# Designing a minibinder for the copper chaperone PCu(A)C

Our target is the copper chaperone PCu(A)C from Paracoccaceae: MKRLLTAALCLATTPAFAGGITIDDAYARASRPGAPTGAMFMAITNTAETADRLIGAASPVAQMVELHTHIEADGIMRMRPIEGGIEVQAGQTHMLQRGGDHVMLMGVTETLENGDVVPLVLTFEQAGEVELEVVVDNDREQGHGN

Our starting binder has 71 residues: QKFPDDYYDWEYHTDDGYIVYAFEEDGKFYLMAYNKKLFEVYEKELPAPVKNEEEFEEAAEEFVELIERNR

Co-folded model of the target and the binder:
Amino acid sequence: MKRLLTAALCLATTPAFAGGITIDDAYARASRPGAPTGAMFMAITNTAETADRLIGAASPVAQMVELHTHIEADGIMRMRPIEGGIEVQAGQTHMLQRGGDHVMLMGVTETLENGDVVPLVLTFEQAGEVELEVVVDNDREQGHGN
Amino acid sequence: QKFPDDYYDWEYHTDDGYIVYAFEEDGKFYLMAYNKKLFEVYEKELPAPVKNEEEFEEAAEEFVELIERNR
């Protein structure tokens, strides 16, 4: 008896409710060449008929992976965890971008080089776990969260 | 502006866990401060690029002091 296959088949009947999340234009970059920090950016679209919420992110490439946003105070941009996660309404596209919400990588264990592929698991309340392979593109220009 | 060849090698480290480094994006210049003990990240725009390692270290030290003063 193939228990893993049976479990996968049972879970396969569940992923129809996990559908509706589409991730586009995902990339990662180091904060600068050789930095111990980096970030991931992407477009998240919820095509389902009900709202969803991104509540977690995980990757083996860093000691700590968190959903962060920017809070500016006293000339300092503080990157803070987004408690409660990020809501994405039905039909909404929400951008993770520099100067806004993003996936922060802290304590990166290996240098992030152009063309490297970084595994990422995003956890949504309704869609469940969404697994990605995110390409490193340190040359991608980014806007600031003006 | 062109940077010295070792611009991306400059790091300022503190005993309480900060690693500070400089970067440029879209024509603007920044310091990033990462505290590896607390997993905290801070960023500050510089009014002008640091031109050498001594200026970098002075700016980095001031940035860490500012962070700690406003904690």
């Amino acid at each position: 008896m193939k228990r893993l296959l049976t479990a996968a088949l049972c879970l396969a009947t569940t992923p129809a409710f996990a559908g509706g999340i589409t991730i586009d234009d995902a990339y990662a970059r180091a904060s600068r060449p050789g930095a111990p920090t980096g970030a991931m950016f992407m477009a998240i679209t919820n095509t389902a008929e009900t709202a969803d919420r991104l509540i977690g992110a995980a990757s083996p490439v860093a000691q700590m992976v968190e959903l962060h946003t920017h809070i500016e105070a006293d000339g300092i941009m503080r990157m803070r965890p987004i408690e409660g996660g990020i809501e994405v309404q039905a039909g909404q596209t929400h951008m993770l971008q520099r100067g806004g919400d993003h996936v922060m990588l802290m304590g990166v264990t290996e240098t992030l080089e152009n063309g490297d592929v970084v595994p990422l698991v995003l956890t949504f309340e309704q869609a469940g776990e969404v697994e990605l392979e995110v390409v490193v593109d340190n040359d991608r220009e980014q806007g600031h969260g003006n | 502006q062109k940077f010295p060849d070792d611009y991306y090698d400059w790091e300022y480290h503190t005993d309480d866990g900060y690693i500070v480094y400089a970067f440029e994006e879209d024509g603007k210049f920044y310091l990033m401060a990462y505290n590896k003990k607390l997993f905290e990240v801070y960023e500050k725009e510089l009014p002008a690029p640091v031109k050498n390692e001594e200026e970098f270290e002075e700016a980095a030290e001031e940035f860490v002091e500012l962070i700690e003063r406003n904690r």

Let's begin with the site. The binder's fourth strand pairs with the target's backbone at Met77 and Met79, near a greasy surface that includes target Met64, Met104 and Met106. The target also presents a loop running from Ser31 to Pro36, and positive charges at Arg29, Arg32 and Arg98.

Every structure and binding change here is a computer prediction, not a measurement. Each step makes its swaps on the best design so far, which we call the template.

## The Arg32 loop and the methionine surface

We start with Y8D+M32T. Binder Tyr8, in a loop, rests against target Arg32 and Pro33, while binder Met32, on the third strand, touches target Ser31 and Met79. Computed binding holds level, and the template stays. Both new residues only graze the target, but binder Tyr7 and Ala22 gain backbone hydrogen bonds to Arg32, which may compensate.

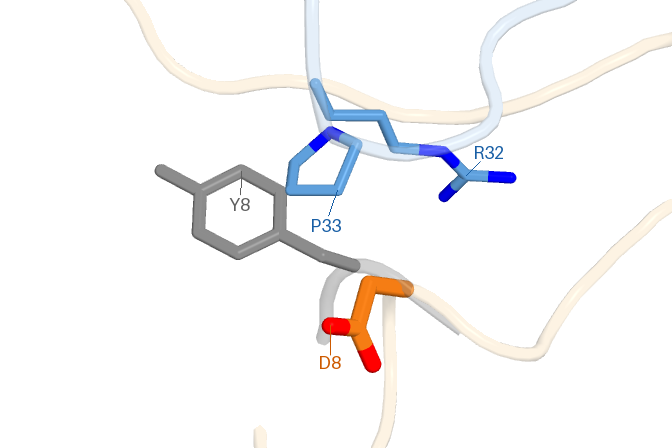
Y8D is shown with the old side chain gray, the new one orange, and target Arg32 and Pro33 blue. Only one of the repeated predictions is pictured each time, with dashes for its possible hydrogen bonds; some don't hold up in repeat predictions, and the text doesn't count them.

Next is Y21I+D26L+V41Y. Binder Tyr21 lies along the target loop and hydrogen-bonds to Thr37. Binder Asp26 sits near the like-charged target Glu141, and binder Val41 touches target Met79 and Met106. Computed binding goes down. Ile21 gives up Ser31, Pro36 and Thr37, and Tyr41 trades Met106 for Thr37 and Met104. Those losses may outweigh any relief of repulsion by Leu26.

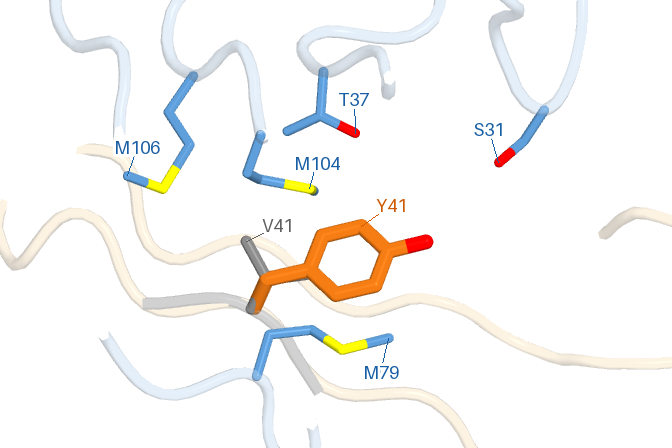
V41Y is shown with target Thr37, Met79, Met104 and Met106.

Now consider Y8F+E25K+Y42S. Besides Tyr8 at the target loop, this changes binder Glu25, salt-bridged to target Arg29 and Arg98, and binder Tyr42, which leans on target Ile76 and Arg78. Computed binding hardly moves. The salt bridges vanish and Ser42 makes little contact, but binder Phe8 and Phe23 reach target His144, possibly offsetting that. We keep the template.

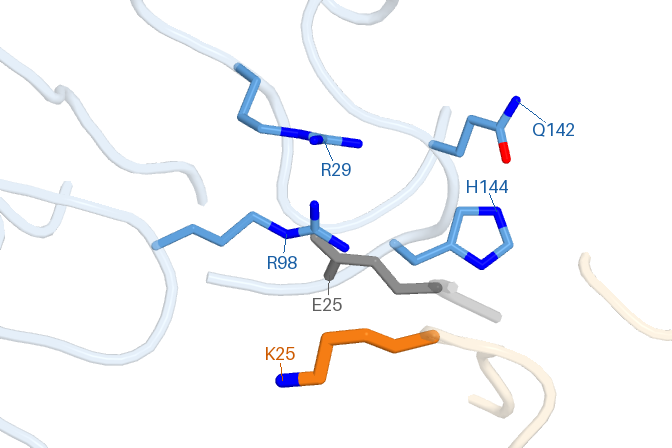
E25K appears beside target Arg29 and Arg98.

Y21F+V41P returns to the binder tyrosine bonded to target Thr37 and the valine paired with target Met79. Here computed binding goes down. Pro41 keeps the backbone bond and adds target His68 and Met104, while Phe21 loses Thr37 and Pro36. The missing hydroxyl could be responsible, as could proline's poor fit in a strand.

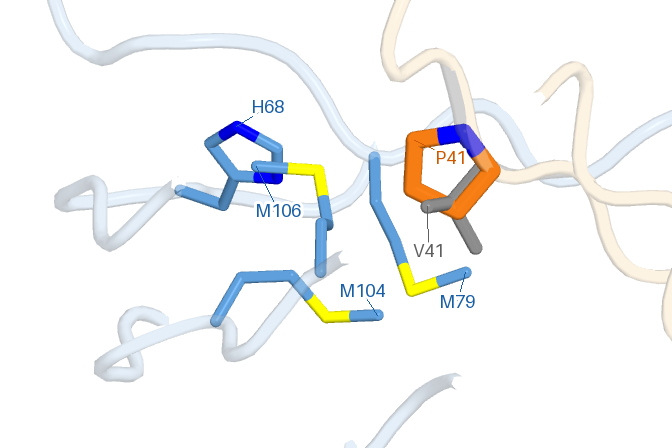
V41P sits among target His68, Met79, Met104 and Met106.

Y34T+V41Y changes that valine along with binder Tyr34, which covers target Pro36, Thr37, Met106 and Gly107 and hydrogen-bonds to the Gly107 backbone. Computed binding goes down sharply, and the binder cannot be placed reliably. Threonine is probably too short to fill the ring's space, though Tyr41 may share the blame.

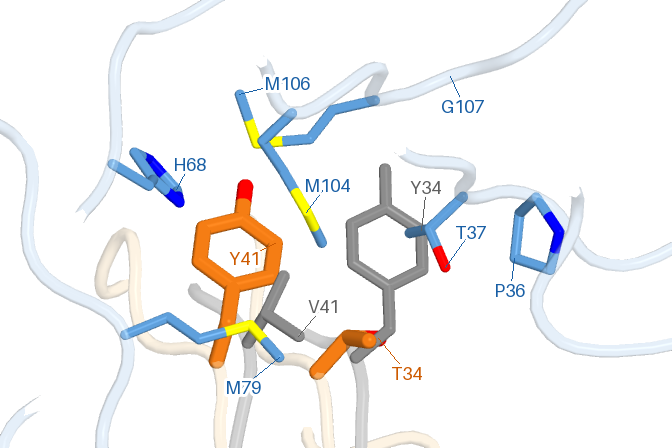
V41Y and Y34T are drawn with target Pro36, Thr37, Met79, Met106 and Gly107.

In A22F+F39L, binder Ala22 only brushes target Arg32, whereas binder Phe39 spreads across target Gln63, Met64 and Met106. The pair sends computed binding down. Phe22 finds nothing new and Leu39 retains just Met64, suggesting that this patch prefers a broad aromatic face.

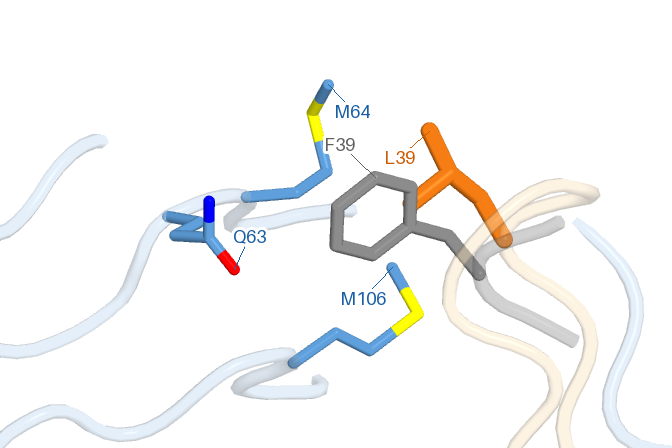
F39L appears with target Gln63, Met64 and Met106.

What about D9E+Y21Q+Y42F? Binder Asp9 scarcely meets target Arg32, while the binder's Tyr21 lines the target loop and its Tyr42 covers target Ile76 and Arg78. Computed binding goes down a long way. There is no dependable complex to inspect, but flexible, polar glutamine is plausibly a poor stand-in for the ring at position 21.

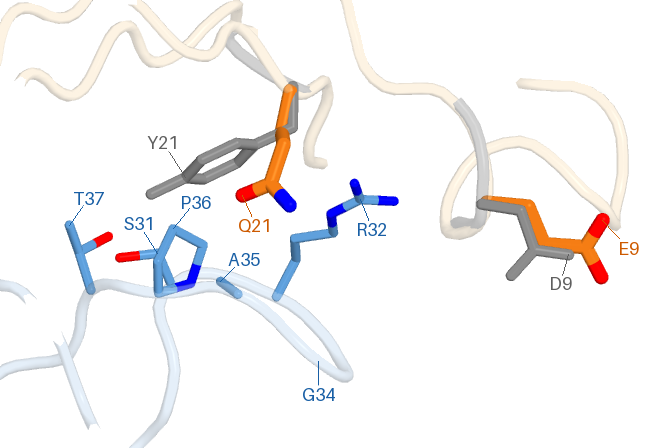
Y21Q and D9E are laid onto the earlier design's pose, beside target Ser31, Arg32, Pro36 and Thr37.

## The sheet facing Ser31, Thr37 and Met77

Take M32E+E43M. Binder Met32 touches target Ser31 and Met79. Binder Glu43 pairs with the target's Met77 backbone, touches Met79 and forms a salt bridge with Arg98. Computed binding goes up, and this becomes the template.

Glu32 now hydrogen-bonds to target Thr37. Met43 gives up the salt bridge, keeps the backbone bond and nestles against both Met77 and Met79. The likely lesson is matched chemistry, with a carboxylate facing a hydroxyl and a greasy chain among methionines, though we cannot credit either swap alone.

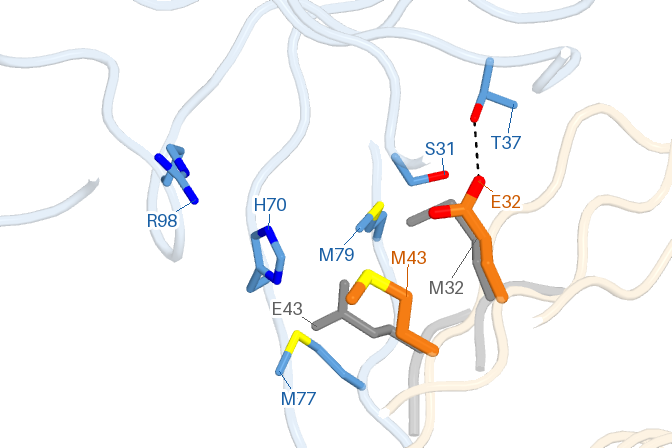
E43M and M32E are shown with target Ser31, Thr37, Met77, Met79 and Arg98.

On that template comes Y8D+Y21W+A22P. Binder Tyr8 touches target Arg32 and Pro33, and binder Ala22 grazes Arg32. Binder Tyr21 lies against target Arg32, Ala35 and Pro36 and bonds to Thr37. Up goes computed binding, and all three swaps enter the template.

Trp21 keeps the loop packing and hydrogen-bonds to target Ser31 instead. Asp8 retains a backbone bond to Arg32, and Pro22 remains peripheral. The larger ring may suit the loop, and proline may stiffen the binder locally, but their effects are not separated.

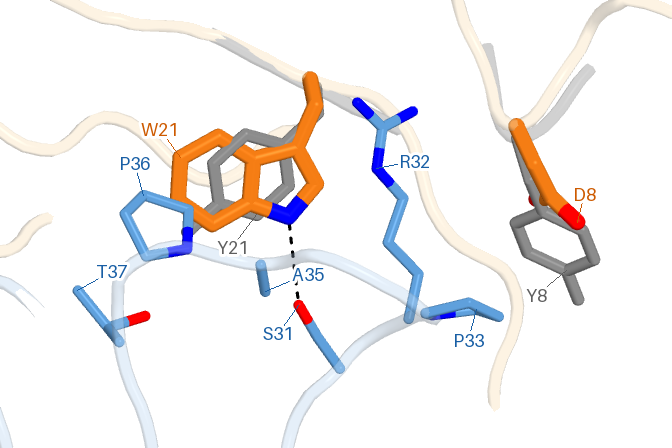
Y21W and Y8D appear along target Ser31, Arg32, Pro33, Ala35 and Pro36.

F23L+Y34Q+Y42A replaces the binder rings that meet target Ser31, the Pro36 and Gly107 region, and Ile76 and Arg78, respectively. Computed binding goes down steeply, leaving no trustworthy bound arrangement. Removing so much aromatic surface probably strips away packing across the site.

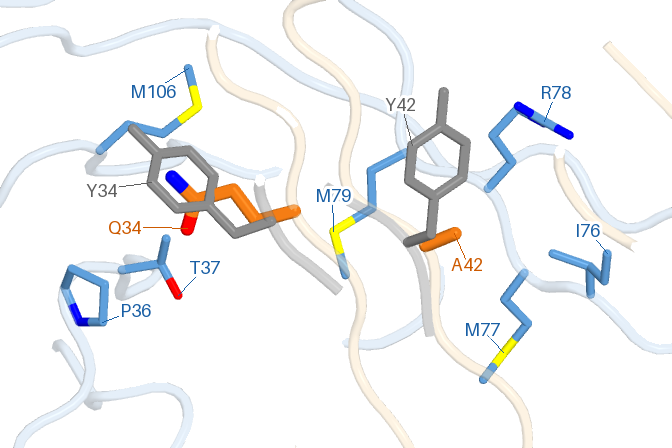
Y34Q and Y42A are drawn with target Pro36, Thr37, Ile76, Arg78 and Met106.

Now E32D+V41I+N70Q. In this template, binder Glu32 hydrogen-bonds to target Ser31 and Thr37, and binder Val41 touches target Met79, Met104 and Met106. Asn70, on the binder's helix, has a backbone bond with target Arg78. Computed binding goes down heavily.

Ile41 keeps its neighbors, but Asp32 and Gln70 lose those hydrogen bonds, and binder Trp21 loses its bond to Ser31. Aspartate may simply be too short: the same charge does not guarantee the same reach.

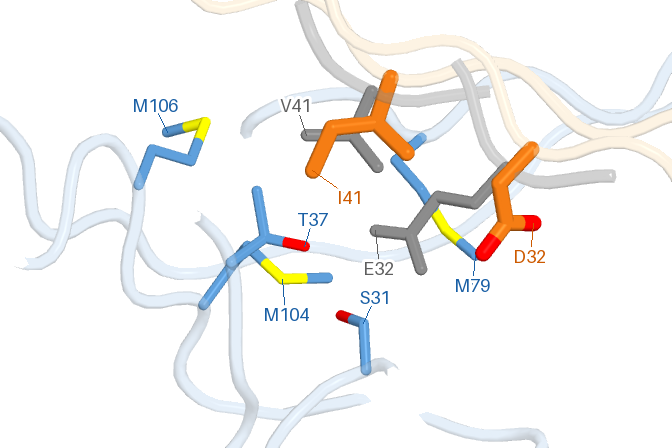
V41I and E32D sit beside target Ser31, Thr37, Met79, Met104 and Met106.

## Around the target's arginines

D8Y+E40G changes binder Asp8, backbone-bonded to target Arg32, and binder Glu40, which has no lasting target contact. We see computed binding go down. Tyr8 keeps the bond and leans on Arg32, while binder Tyr7 loses its Arg32 bond and binder Phe39 loses target Gln63. Gly40 makes no steady contact either, so it may act by loosening the fourth strand.

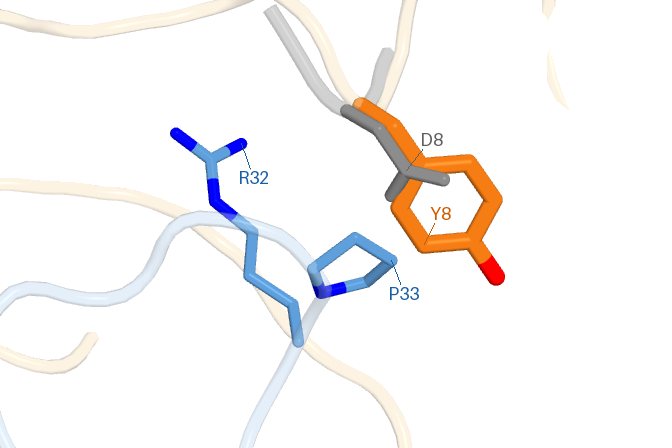
D8Y is shown beside target Arg32 and Pro33.

D8Y+K44V repeats the swap at Arg32, this time also changing binder Lys44, which skims target Gly75 and Met77. Computed binding is essentially unchanged, so the template stands. Tyr8 behaves as before and Val44 stays marginal. This suggests that position 8 is tolerant, and that glycine caused the previous drop.

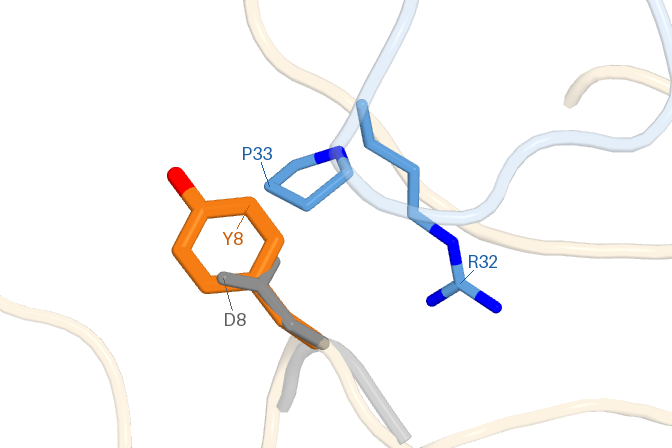
D8Y appears again with target Arg32 and Pro33.

With F23V+E25Y, we alter binder Phe23, resting on target Ser31, and binder Glu25, salt-bridged to target Arg29 and Arg98. Computed binding goes down. Tyr25 lies against Arg98 without charge pairing, Val23 hardly reaches Ser31, and binder Trp21 loses its bond there. Since an earlier step tolerated losing those salt bridges, the missing ring is the likelier cause.

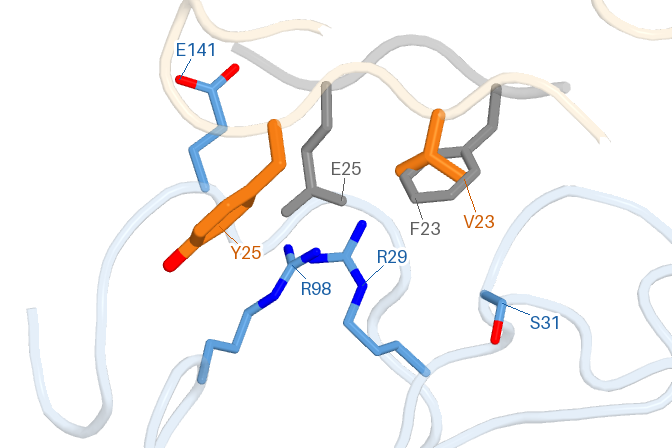
E25Y and F23V are drawn with target Arg29, Ser31 and Arg98.

## The paired strand and the Met106 patch

Consider Y30F+Y42F+N70Q. Binder Tyr30 touches target Met77, binder Tyr42 covers target Ile76 and Arg78, and binder Asn70 bonds to that arginine. Computed binding goes down by a wide margin.

Phe42 keeps its packing and Gln70 still hydrogen-bonds to Arg78, but Phe30 leaves Met77, and contacts with target Ser31 and Gly107 fall away. The binder may shift as a whole, though the local contacts do not explain so large a drop.

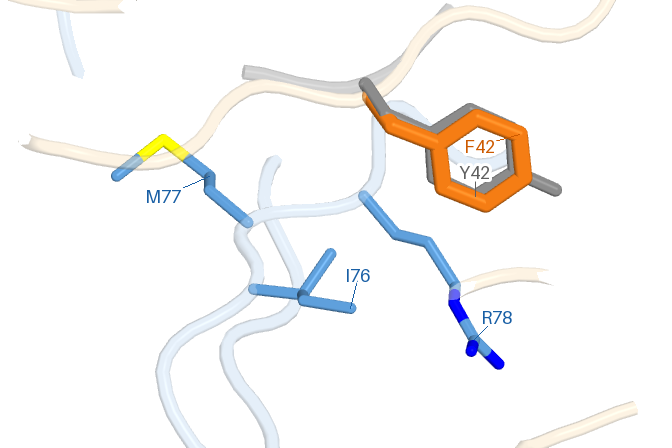
Y42F lies beside target Ile76, Met77 and Arg78.

In Y7A+D8Y+M43E, binder Tyr7 and Asp8 start with backbone bonds to target Arg32, and binder Met43 lies against target Met77 and Met79. This takes computed binding down. Ala7 loses its bond, while Tyr8 keeps its own. Glu43 preserves the strand pairing and bonds to target Asn146, but no longer packs against Met77. That fits a preference for methionine here, although Ala7 may contribute.

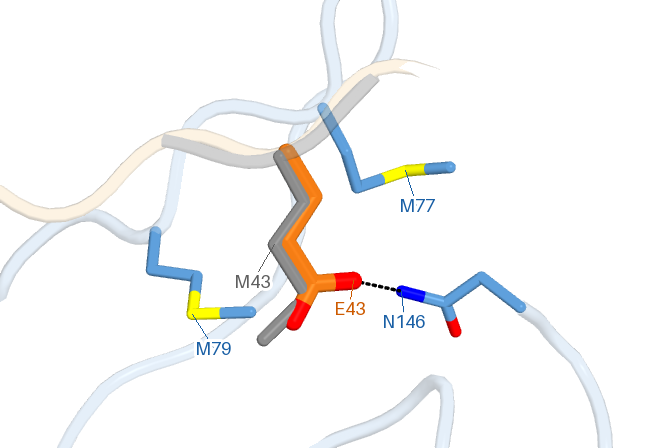
M43E is shown with target Met77, Met79 and Asn146.

F23Y+F39I changes the binder ring on target Ser31 and the one spanning target Gln63, Met64 and Met106. Computed binding goes far down. Tyr23 still meets Ser31, but Ile39 loses Gln63, and binder Tyr34 lets go of target Gly107. Perhaps Phe39 both covers the target and helps position that tyrosine.

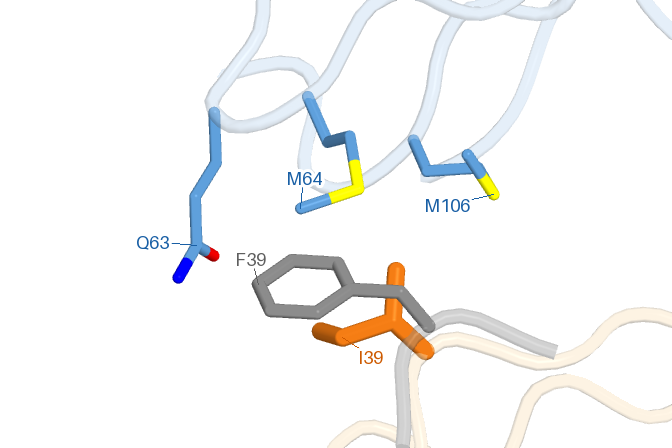
F39I appears with target Gln63, Met64 and Met106.

Y30W+Y34I changes binder Tyr30, on target Met77, and binder Tyr34, which stretches from target Pro36 and Thr37 to Met106 and Gly107. Computed binding goes down sharply. Trp30 keeps Met77, but Ile34 reaches only Pro36 and Thr37, and contacts with target Ser31 are lost too. Isoleucine has neither tyrosine's length nor its hydroxyl, which probably explains much of the loss.

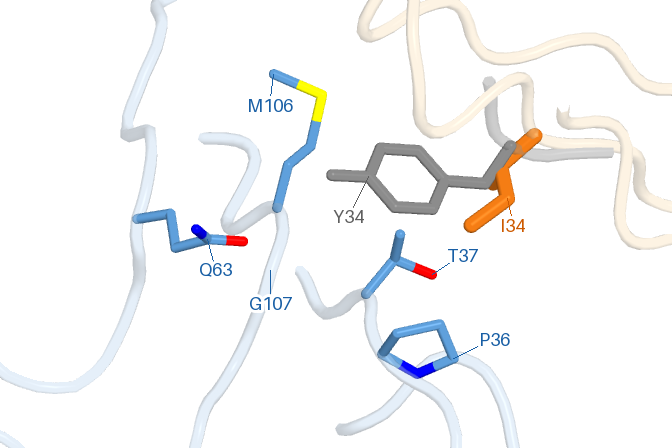
Y34I is drawn with target Pro36, Thr37, Met106 and Gly107.

## What this target wants

The best design carries M32E+E43M and Y8D+Y21W+A22P, and its computed binding is far above the starting design's: QKFPDDYDDWEYHTDDGYIVWPFEEDGKFYLEAYNKKLFEVYMKELPAPVKNEEEFEEAAEEFVELIERNR

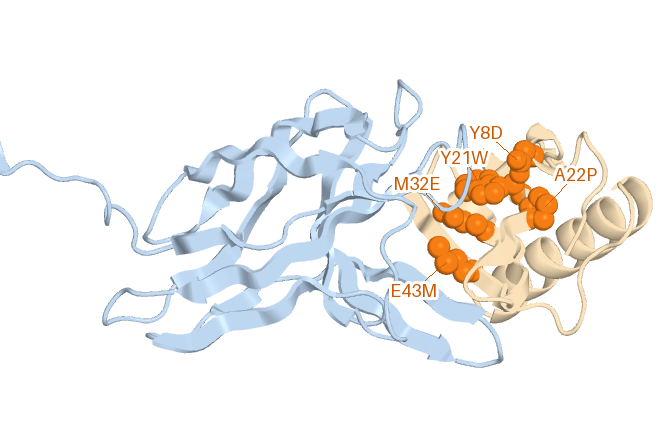
The whole final complex shows the target in pale blue, the binder in pale orange, and the side chains that differ from the start as orange spheres.

The predictions favor a binder strand paired with target Met77 and Met79, carrying compact valine at position 41 and flexible, greasy methionine at 43. Nearby, they favor binder Phe39 over target Met64 and Met106, and binder Tyr34 reaching the target's Gly107 backbone. Every step replacing Tyr34 lowers computed binding greatly, although none changes it alone.

Toward target Ser31 and Thr37, they favor a hydrogen-bonding aromatic at binder position 21, phenylalanine at 23, and glutamate's reach at 32. Binder Tyr30 and Asn70 look worth keeping, on less direct evidence. Binder position 8 appears permissive, and the Glu25 salt bridges and Tyr42 ring seem dispensable in at least one combination.

The predictions argue against trading the binder's rings at 21, 23, 34 and 39 for smaller side chains, shortening Glu32, enlarging Val41, or putting glycine or proline in the pairing strand. Above all, they favor greasy surface against the target's methionines, with polar groups long enough to reach the hydrogen-bond partners beside them.